A binder for this site on a DUF1653 domain-containing protein from Neisseriaceae faces a mixed chemical problem. It must satisfy backbone hydrogen bonds along a strand edge and cover hydrophobic side chains, while accommodating the charged residues around them.

Target sequence: MSSNETSKPTEGFYIEASFDRIIAKEKKDREGNTYKAYYVGVIVRTEEATSLYQLKTKSPELYTKYKSGDPLRVRVMPRAFKDFLYFTIVE

Starting binder, an 89-residue miniprotein: QNYNVIILYFYLPGNPKRKLRLRIEKPPGKEFKVKPNTKLDPDDVLEIIKYLKKMLKDNDDDDDTKKTLKIMLRVFMKIYRQLLRRRRQ

Predicted complex (target, then binder):
């Protein structure tokens, strides 16, 4: 029996945060069709501020095991749109 | 309107203990700024550049994602060139 704890993180950008909750938002496309978008809500604390971020995910089921406050490290792709910074989780 | 500021970590390949702490700022009406809190090794910055080029070659990204990747690539290329110039001094 082996307790192999070594796992290499995949190369990339990561956010380290506290899990808050899974968020589902109803949205409309250009044709007016309704669809759901899912996000992982997280709390990030720095020396300057505590901030809430919503990290877009295609796979919300991966996060149902987390409780509010649990440490979370997720791989993300940053995206800027106008004056806002967005993140998509890369699963 | 406040700055968008976040801390991202870049994990280098091969060693889970090697990560770069990057402060990313998006001021209103301006491009990304990256302010590392630690002294950067040019080889580590080169790994970020290689990663960004690889992500750009993946044609599955939308236009906004491609634009962000190009901005980040330009930022890290500038950092890399500055680090190489300082090494010669």
């Amino acid at each position: 029996m082996s307790s192999n704890e070594t796992s290499k993180p995949t190369e990339g950008f990561y956010i380290e945060a506290s899990f808050d909750r899974i968020i589902a938002k109803e949205k409309k496309d250009r044709e007016g069709n309704t669809y759901k978008a899912y996000y992982v809500g997280v709390i990030v604390r720095t020396e300057e501020a505590t901030s809430l971020y919503q990290l877009k995910t295609k796979s919300p089921e991966l996060y149902t095991k987390y409780k509010s406050g649990d440490p979370l490290r997720v791989r993300v792709m940053p995206r800027a749109f106008k004056d806002f910074l967005y993140f998509t989780i890369v699963e | 309107q406040n700055y968008n500021v976040i801390i991202l970590y870049f994990y280098l390949p091969g060693n889970p203990k090697r990560k770069l702490r990057l402060r990313i700022e998006k001021p209103p009406g301006k491009e990304f700024k990256v302010k590392p809190n630690t002294k950067l090794d040019p080889d580590d910055v080169l790994e970020i550049i290689k990663y960004l080029k690889k992500m750009l070659k993946d044609n599955d990204d939308d236009d906004d994602t491609k634009k962000t990747l190009k901005i980040m690539l330009r930022v890290f290329m500038k950092i890399y060139r500055q680090l190489l110039r300082r090494r010669r001094q």

Nothing here is measured: the structures and effects on binding are a prediction model's presumably sensible guesses.

The binder's first strand pairs with target Gly12 and Tyr14, while its helices reach target Phe13 and the stretch from Met77 to Ala80. Every mutation is in the binder, and each variant is built on and compared with the baseline, the best design so far.

Q: Loop residue Pro28 grazes target Asp83. What does Pro28Leu do?

A: Predicted affinity holds level, and the baseline stays. Leucine finds no lasting partner on the target, so its extra hydrophobic surface probably goes unused.

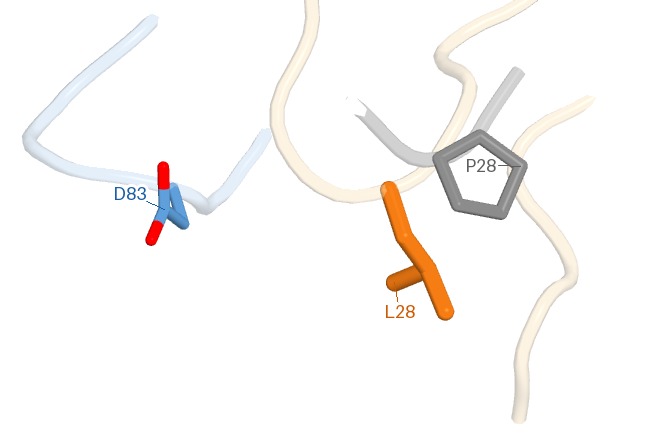
Pro28Leu near target Asp83, with the old side chain gray, the new one orange and the target blue. The close-ups each come from a single predicted structure, whose polar contacts are dashed; the text counts only contacts that most of the models share.

Q: Binder Phe10 rests against target Glu11, Gly12 and Phe13, Leu22 also meets Phe13, and Lys26 skims target Lys82 and Asp83. How does Phe10Ile/Leu22Phe/Lys26Gly fare?

A: It is far less likely to bind, by the model, and is dropped. No reliable placement emerges. Reshaping two strand residues around target Phe13 may spoil the fit, and glycine may loosen the second strand, but these effects cannot be separated.

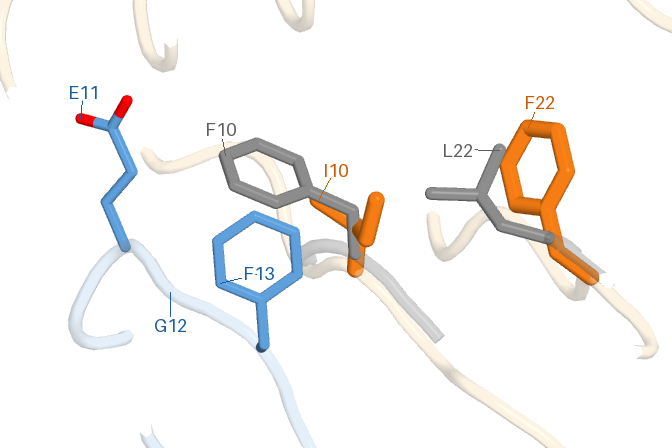
Phe10Ile and Leu22Phe with target Glu11, Gly12 and Phe13.

Q: Binder Ile7 brushes target Tyr14 and Thr46, and Leu8 sits against target Phe13, Ile15 and Phe87. Tyr51, in the first helix, covers target Glu11 through Phe13 and hydrogen-bonds to Arg75. What follows from Ile7Trp/Leu8Tyr/Tyr51Arg?

A: Predicted affinity falls steeply, so the baseline stands. The model cannot settle on a complex. Crowding by the larger rings or loss of the helix's aromatic cover could be responsible.

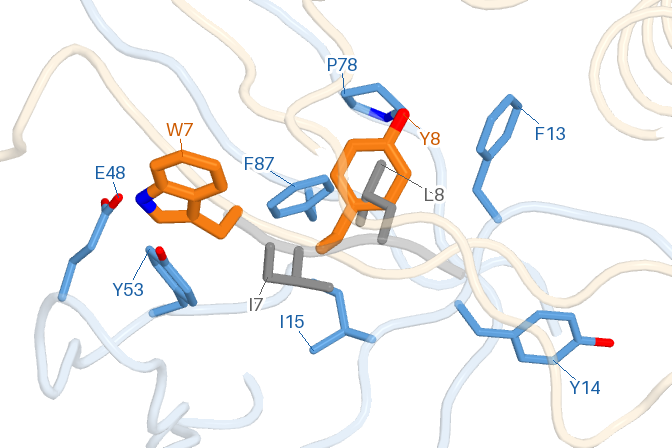
Leu8Tyr and Ile7Trp with target residues including Phe13, Tyr14, Ile15 and Phe87.

Q: Pro13, in the loop after the binder's first strand, lies against target Glu11. What about Pro13Lys?

A: Predicted affinity rises, and this becomes the baseline. Lysine keeps the contact with Glu11. A positive charge near that carboxylate plausibly helps, although no salt bridge appears.

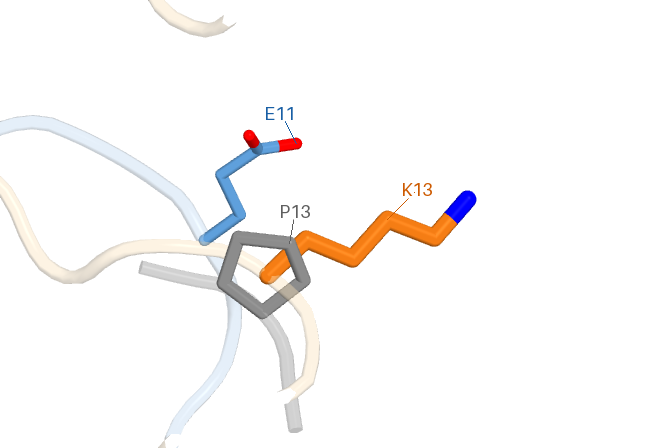
Pro13Lys beside target Glu11.

Q: What does Leu8Ile do where the binder meets target Phe13, Ile15 and Phe87?

A: It is predicted to be tolerated, but is not kept. Isoleucine reaches the same three residues, as suits a similarly sized hydrophobe, though binder Met72 loses target Pro78.

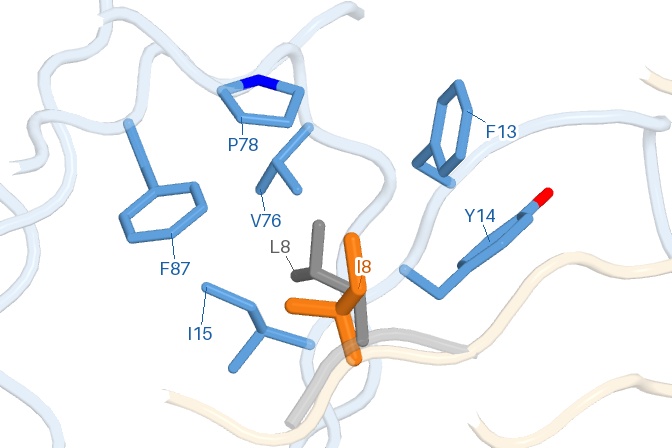
Leu8Ile among target Phe13, Ile15 and Phe87.

Q: Binder Asn4 touches target Phe84 and hydrogen-bonds to the Asp83 backbone. Lys26 forms a salt bridge with target Asp83 and touches Leu85, while binder Asp64 grazes target Phe81. How does Asn4Tyr/Lys26Asp/Asp64Met compare?

A: The modelled interaction is about as strong, leaving the baseline in place. Tyr4 makes little contact and the salt bridge goes, but Asp26 hydrogen-bonds to the backbone of target Leu85 and Met64 settles on target Phe81. Gains and losses may cancel.

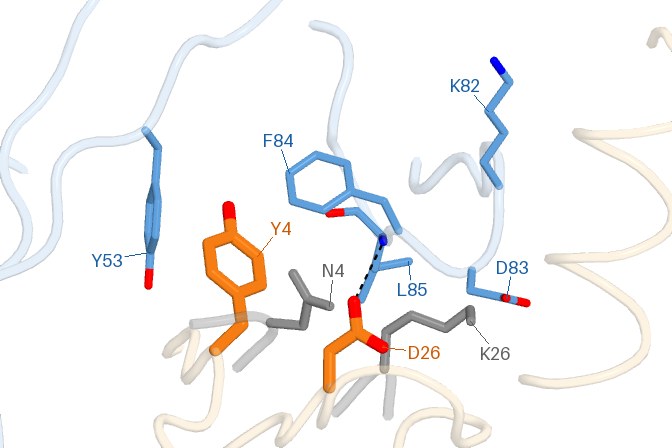
Lys26Asp and Asn4Tyr with target Tyr53, Asp83, Phe84 and Leu85.

Q: Leu8Met puts an unbranched chain where leucine contacts target Phe13, Ile15 and Phe87. Does it matter?

A: Predicted affinity hardly moves, and leucine stays. Methionine keeps Phe13 and trades the other two for target Pro78, suggesting that this patch accepts several hydrophobic shapes.

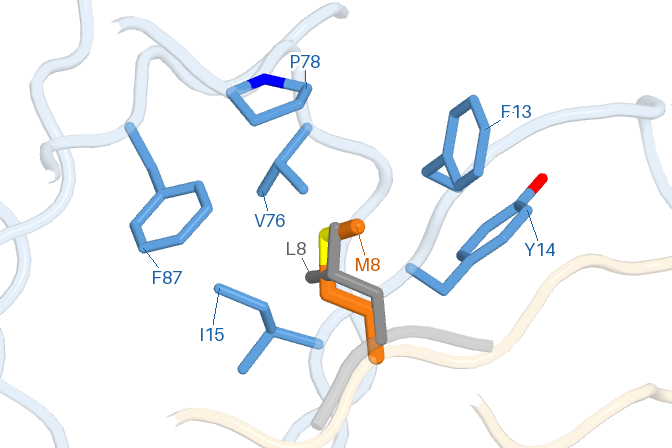
Leu8Met with target Phe13, Ile15, Pro78 and Phe87.

Q: Binder Leu8 occupies that same patch, Lys13 touches target Glu11, and Leu69 in the second helix meets target Met77. What comes of Leu8Val/Lys13Arg/Leu69Pro?

A: The variant is expected to be a comparable binder and is set aside. Valine retains only target Phe87, Arg13 makes a backbone hydrogen bond with Glu11, and proline still meets Met77. New contacts elsewhere, including binder Ile24 with target Pro78, may offset the smaller valine and proline's usual cost in a helix.

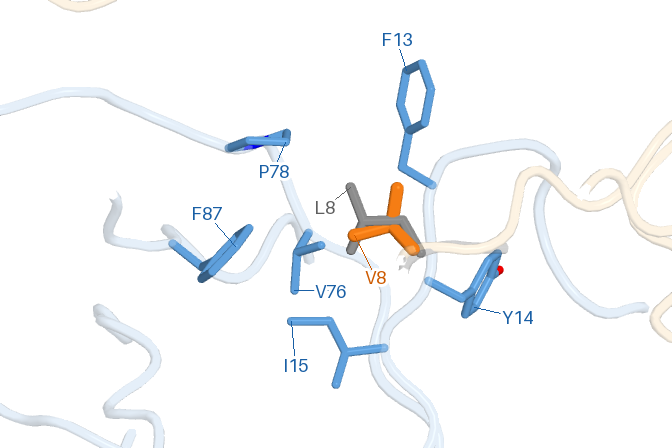
Leu8Val with target Phe13, Ile15 and Phe87.

Q: Asn4, on the binder's first strand, contacts target Phe84 and the Asp83 backbone. What does the extra methylene of Asn4Gln bring?

A: The modelled interaction gets stronger, giving a new baseline. Glutamine lies against target Leu85 and hydrogen-bonds to its backbone. The longer reach probably positions the amide better while adding nonpolar contact.

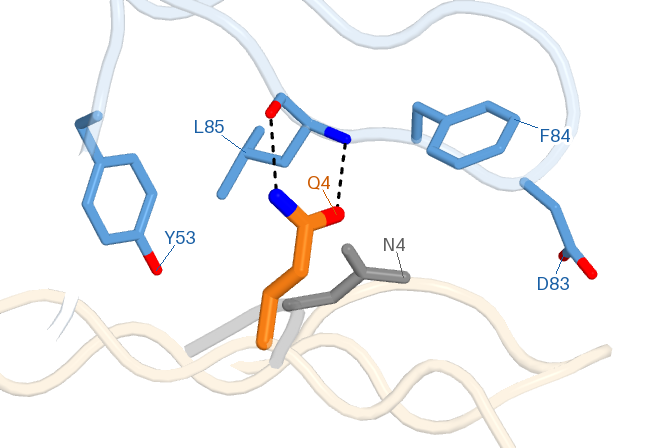
Asn4Gln with target Tyr53, Asp83, Phe84 and Leu85.

Q: Asp64, in the second helix, now just brushes target Arg79. What happens with Asp64Asn?

A: Predicted affinity is essentially unchanged, so aspartate remains. Asparagine only skims target Ala80 and Phe81, suggesting that this charge contributes little.

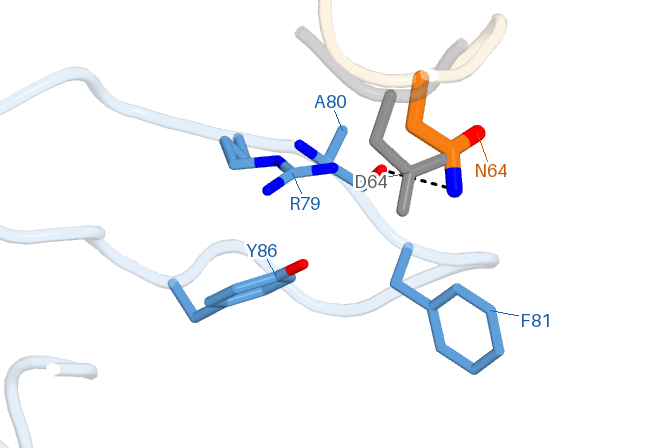
Asp64Asn near target Arg79, Ala80 and Phe81.

Q: Loop residue Gly14 makes glancing contact with target Pro9. How does Gly14Ser do?

A: The model finds it tolerated, and it is not adopted. Serine has no consistent target contact. Binder Pro16 and Phe32 lose target Pro9 and Leu85, respectively, at no evident cost.

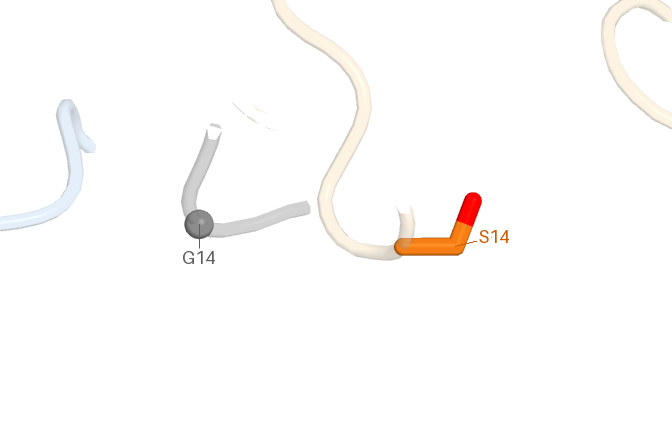
Gly14Ser, with the old binder overlaid on the new pose and no target residue near enough to draw.

Q: Met55, in the first helix, lightly touches target Met77. What is the effect of Met55Phe?

A: Binding is about equally likely, by the model, and the baseline holds. The ring contacts target Met77 and Val90, so added packing does not automatically improve a prediction.

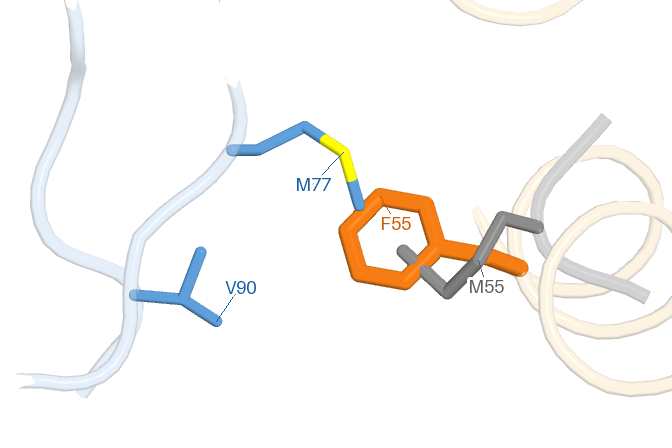
Met55Phe with target Met77 and Val90.

Q: Binder Pro16 rests on target Pro9, Asp58 has no regular target partner, and Thr65 hydrogen-bonds to target Arg79. Where does Pro16Arg/Asp58Glu/Thr65Ala lead?

A: The combination is predicted to be advantageous, and all three mutations enter the baseline. Arg16 merely grazes target Lys8, Ala65 skims Arg79, and Glu58 makes no lasting contact. These contacts do not explain the gain, and no single mutation can be credited.

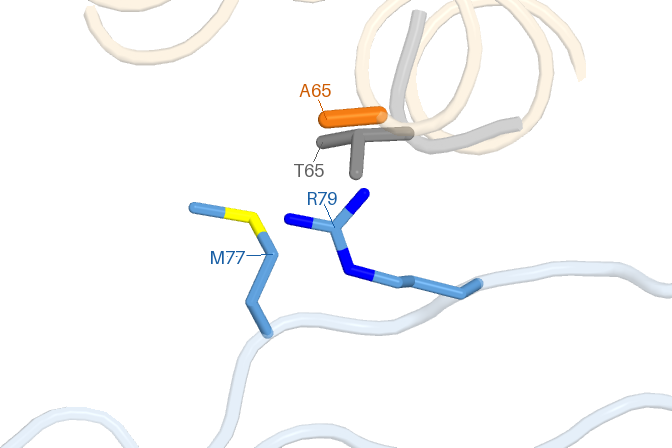
Thr65Ala near target Met77 and Arg79.

Q: Thr68, in the second helix, touches target Pro78 and Arg79 and hydrogen-bonds to the Ala80 backbone. What about Thr68Trp?

A: Predicted affinity stays similar, and threonine is retained. Tryptophan additionally reaches target Phe13 and Leu85, but the Ala80 bond disappears, as does that between binder Tyr51 and target Arg75. The added packing may only repay those losses.

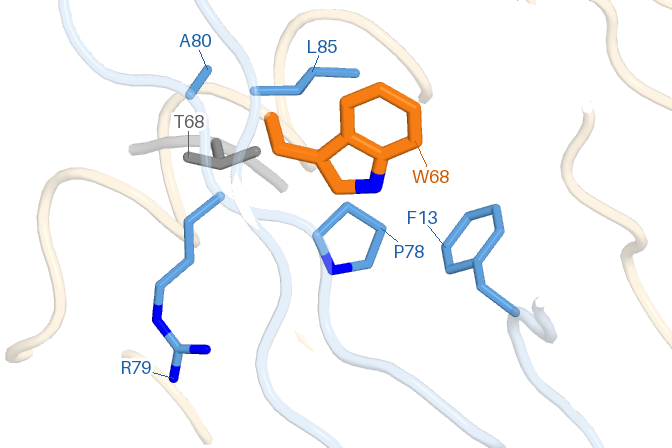
Thr68Trp with target Phe13, Pro78, Arg79, Ala80 and Leu85.

Q: Binder Phe10 spans target Glu11, Gly12 and Phe13. What does Phe10Val do?

A: The modelled interaction gets much weaker, and the variant is discarded. Valine reaches only Phe13, while binder Leu22 loses that residue and binder Tyr11 loses its hydrogen bond to target Arg73. A broad ring probably covers the backbone around glycine as a short, branched chain cannot. This also fits the earlier variant containing Phe10Ile.

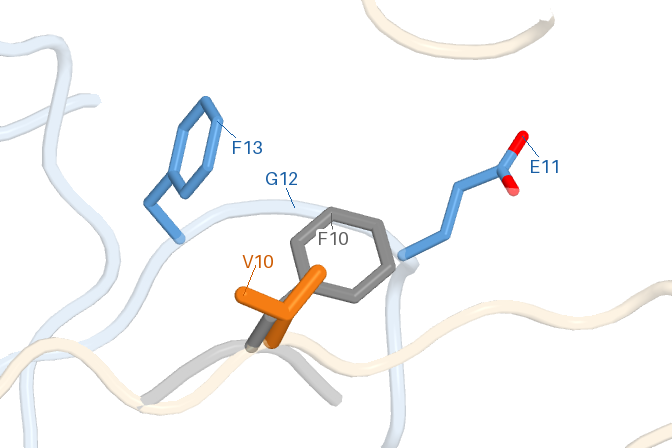
Phe10Val with target Glu11, Gly12 and Phe13.

Q: Binder Pro28 still makes only slight contact with target Asp83. How does Pro28Thr fare?

A: Predicted affinity falls sharply, so proline stays. Threonine has no stable target contact, binder Gln4 loses target Phe84 and its bond to Leu85, and binder Lys13 loses target Glu11. New contacts elsewhere suggest a shifted binder. Since leucine is tolerated here, losing proline cannot be the whole reason; threonine may favor a different loop shape.

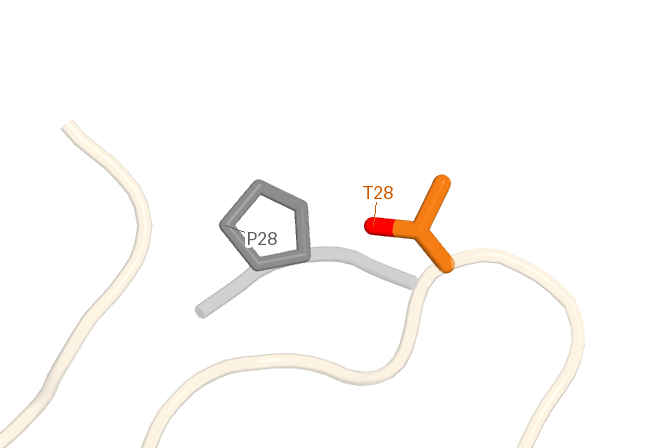
Pro28Thr, with the old binder superimposed on the new pose and no target residue within drawing range.

Q: Arg23, on the second strand, forms a salt bridge with target Glu48. What follows from Arg23Ile?

A: The mutation is predicted to be neutral and is not carried forward. Isoleucine makes no persistent target contact. The bridge seems dispensable, perhaps because water competes for both charges.

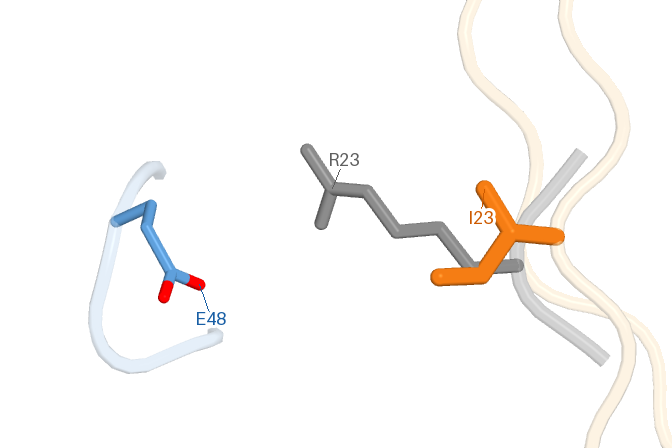
Arg23Ile near target Glu48.

Q: Loop residue Lys30 brushes target Asp83. What does Lys30Ile change?

A: This variant is expected to be a much weaker binder, and the baseline stands. Isoleucine contacts target Ala80 and Asp83, but binder Gln4 and Lys13 lose the same contacts as with Pro28Thr. A hydrophobic residue here may draw the binder into a less favorable position, and losing a positive charge near Asp83 could contribute.

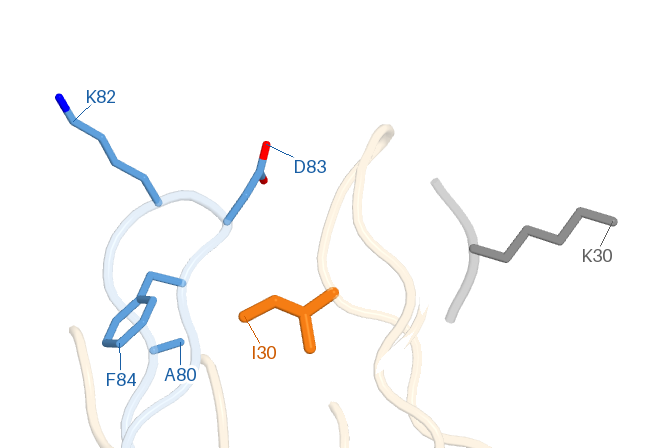
Lys30Ile with target Ala80, Lys82, Asp83 and Phe84, the old binder overlaid on the new pose.

The best design overall carries Asn4Gln/Pro13Lys/Pro16Arg/Asp58Glu/Thr65Ala. Its predicted affinity is far above that of the start, and its interface is modelled with confidence.

Final sequence: QNYQVIILYFYLKGNRKRKLRLRIEKPPGKEFKVKPNTKLDPDDVLEIIKYLKKMLKENDDDDDAKKTLKIMLRVFMKIYRQLLRRRRQ

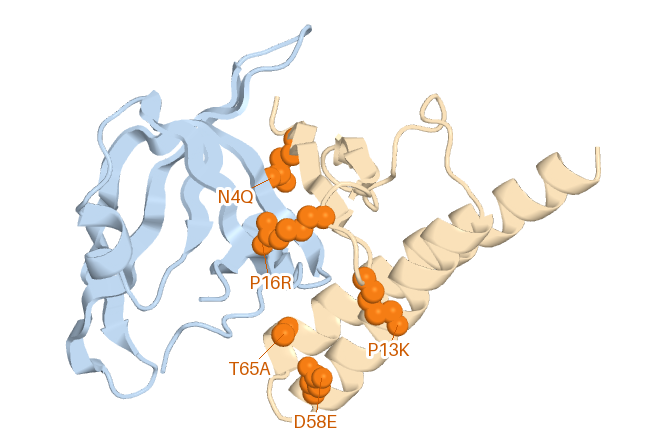
The whole final complex, with the target pale blue, the binder pale orange and side chains that differ from the start as orange spheres.

The predictions favor a binder whose first strand pairs with target Tyr14 and Gly12 through the backbones of Tyr9 and Tyr11. They favor an aromatic ring at binder position 10, joined around target Phe13 by binder Leu22, Tyr51, Leu52 and Met72. Binder position 8 suits a medium hydrophobic side chain, with leucine, isoleucine and methionine performing alike. At the margins, the model prefers glutamine at position 4, reaching the backbone of target Leu85, and lysine at position 13, beside target Glu11.

Extra bulk at binder positions 55 and 68 brings no predicted gain, and the salt bridge to target Glu48 appears optional. The changes to avoid, by these predictions, are a small branched residue at position 10, several simultaneous changes of shape around target Phe13, and threonine at 28 or isoleucine at 30, in a binder loop where a single mutation can disturb contacts far across the interface.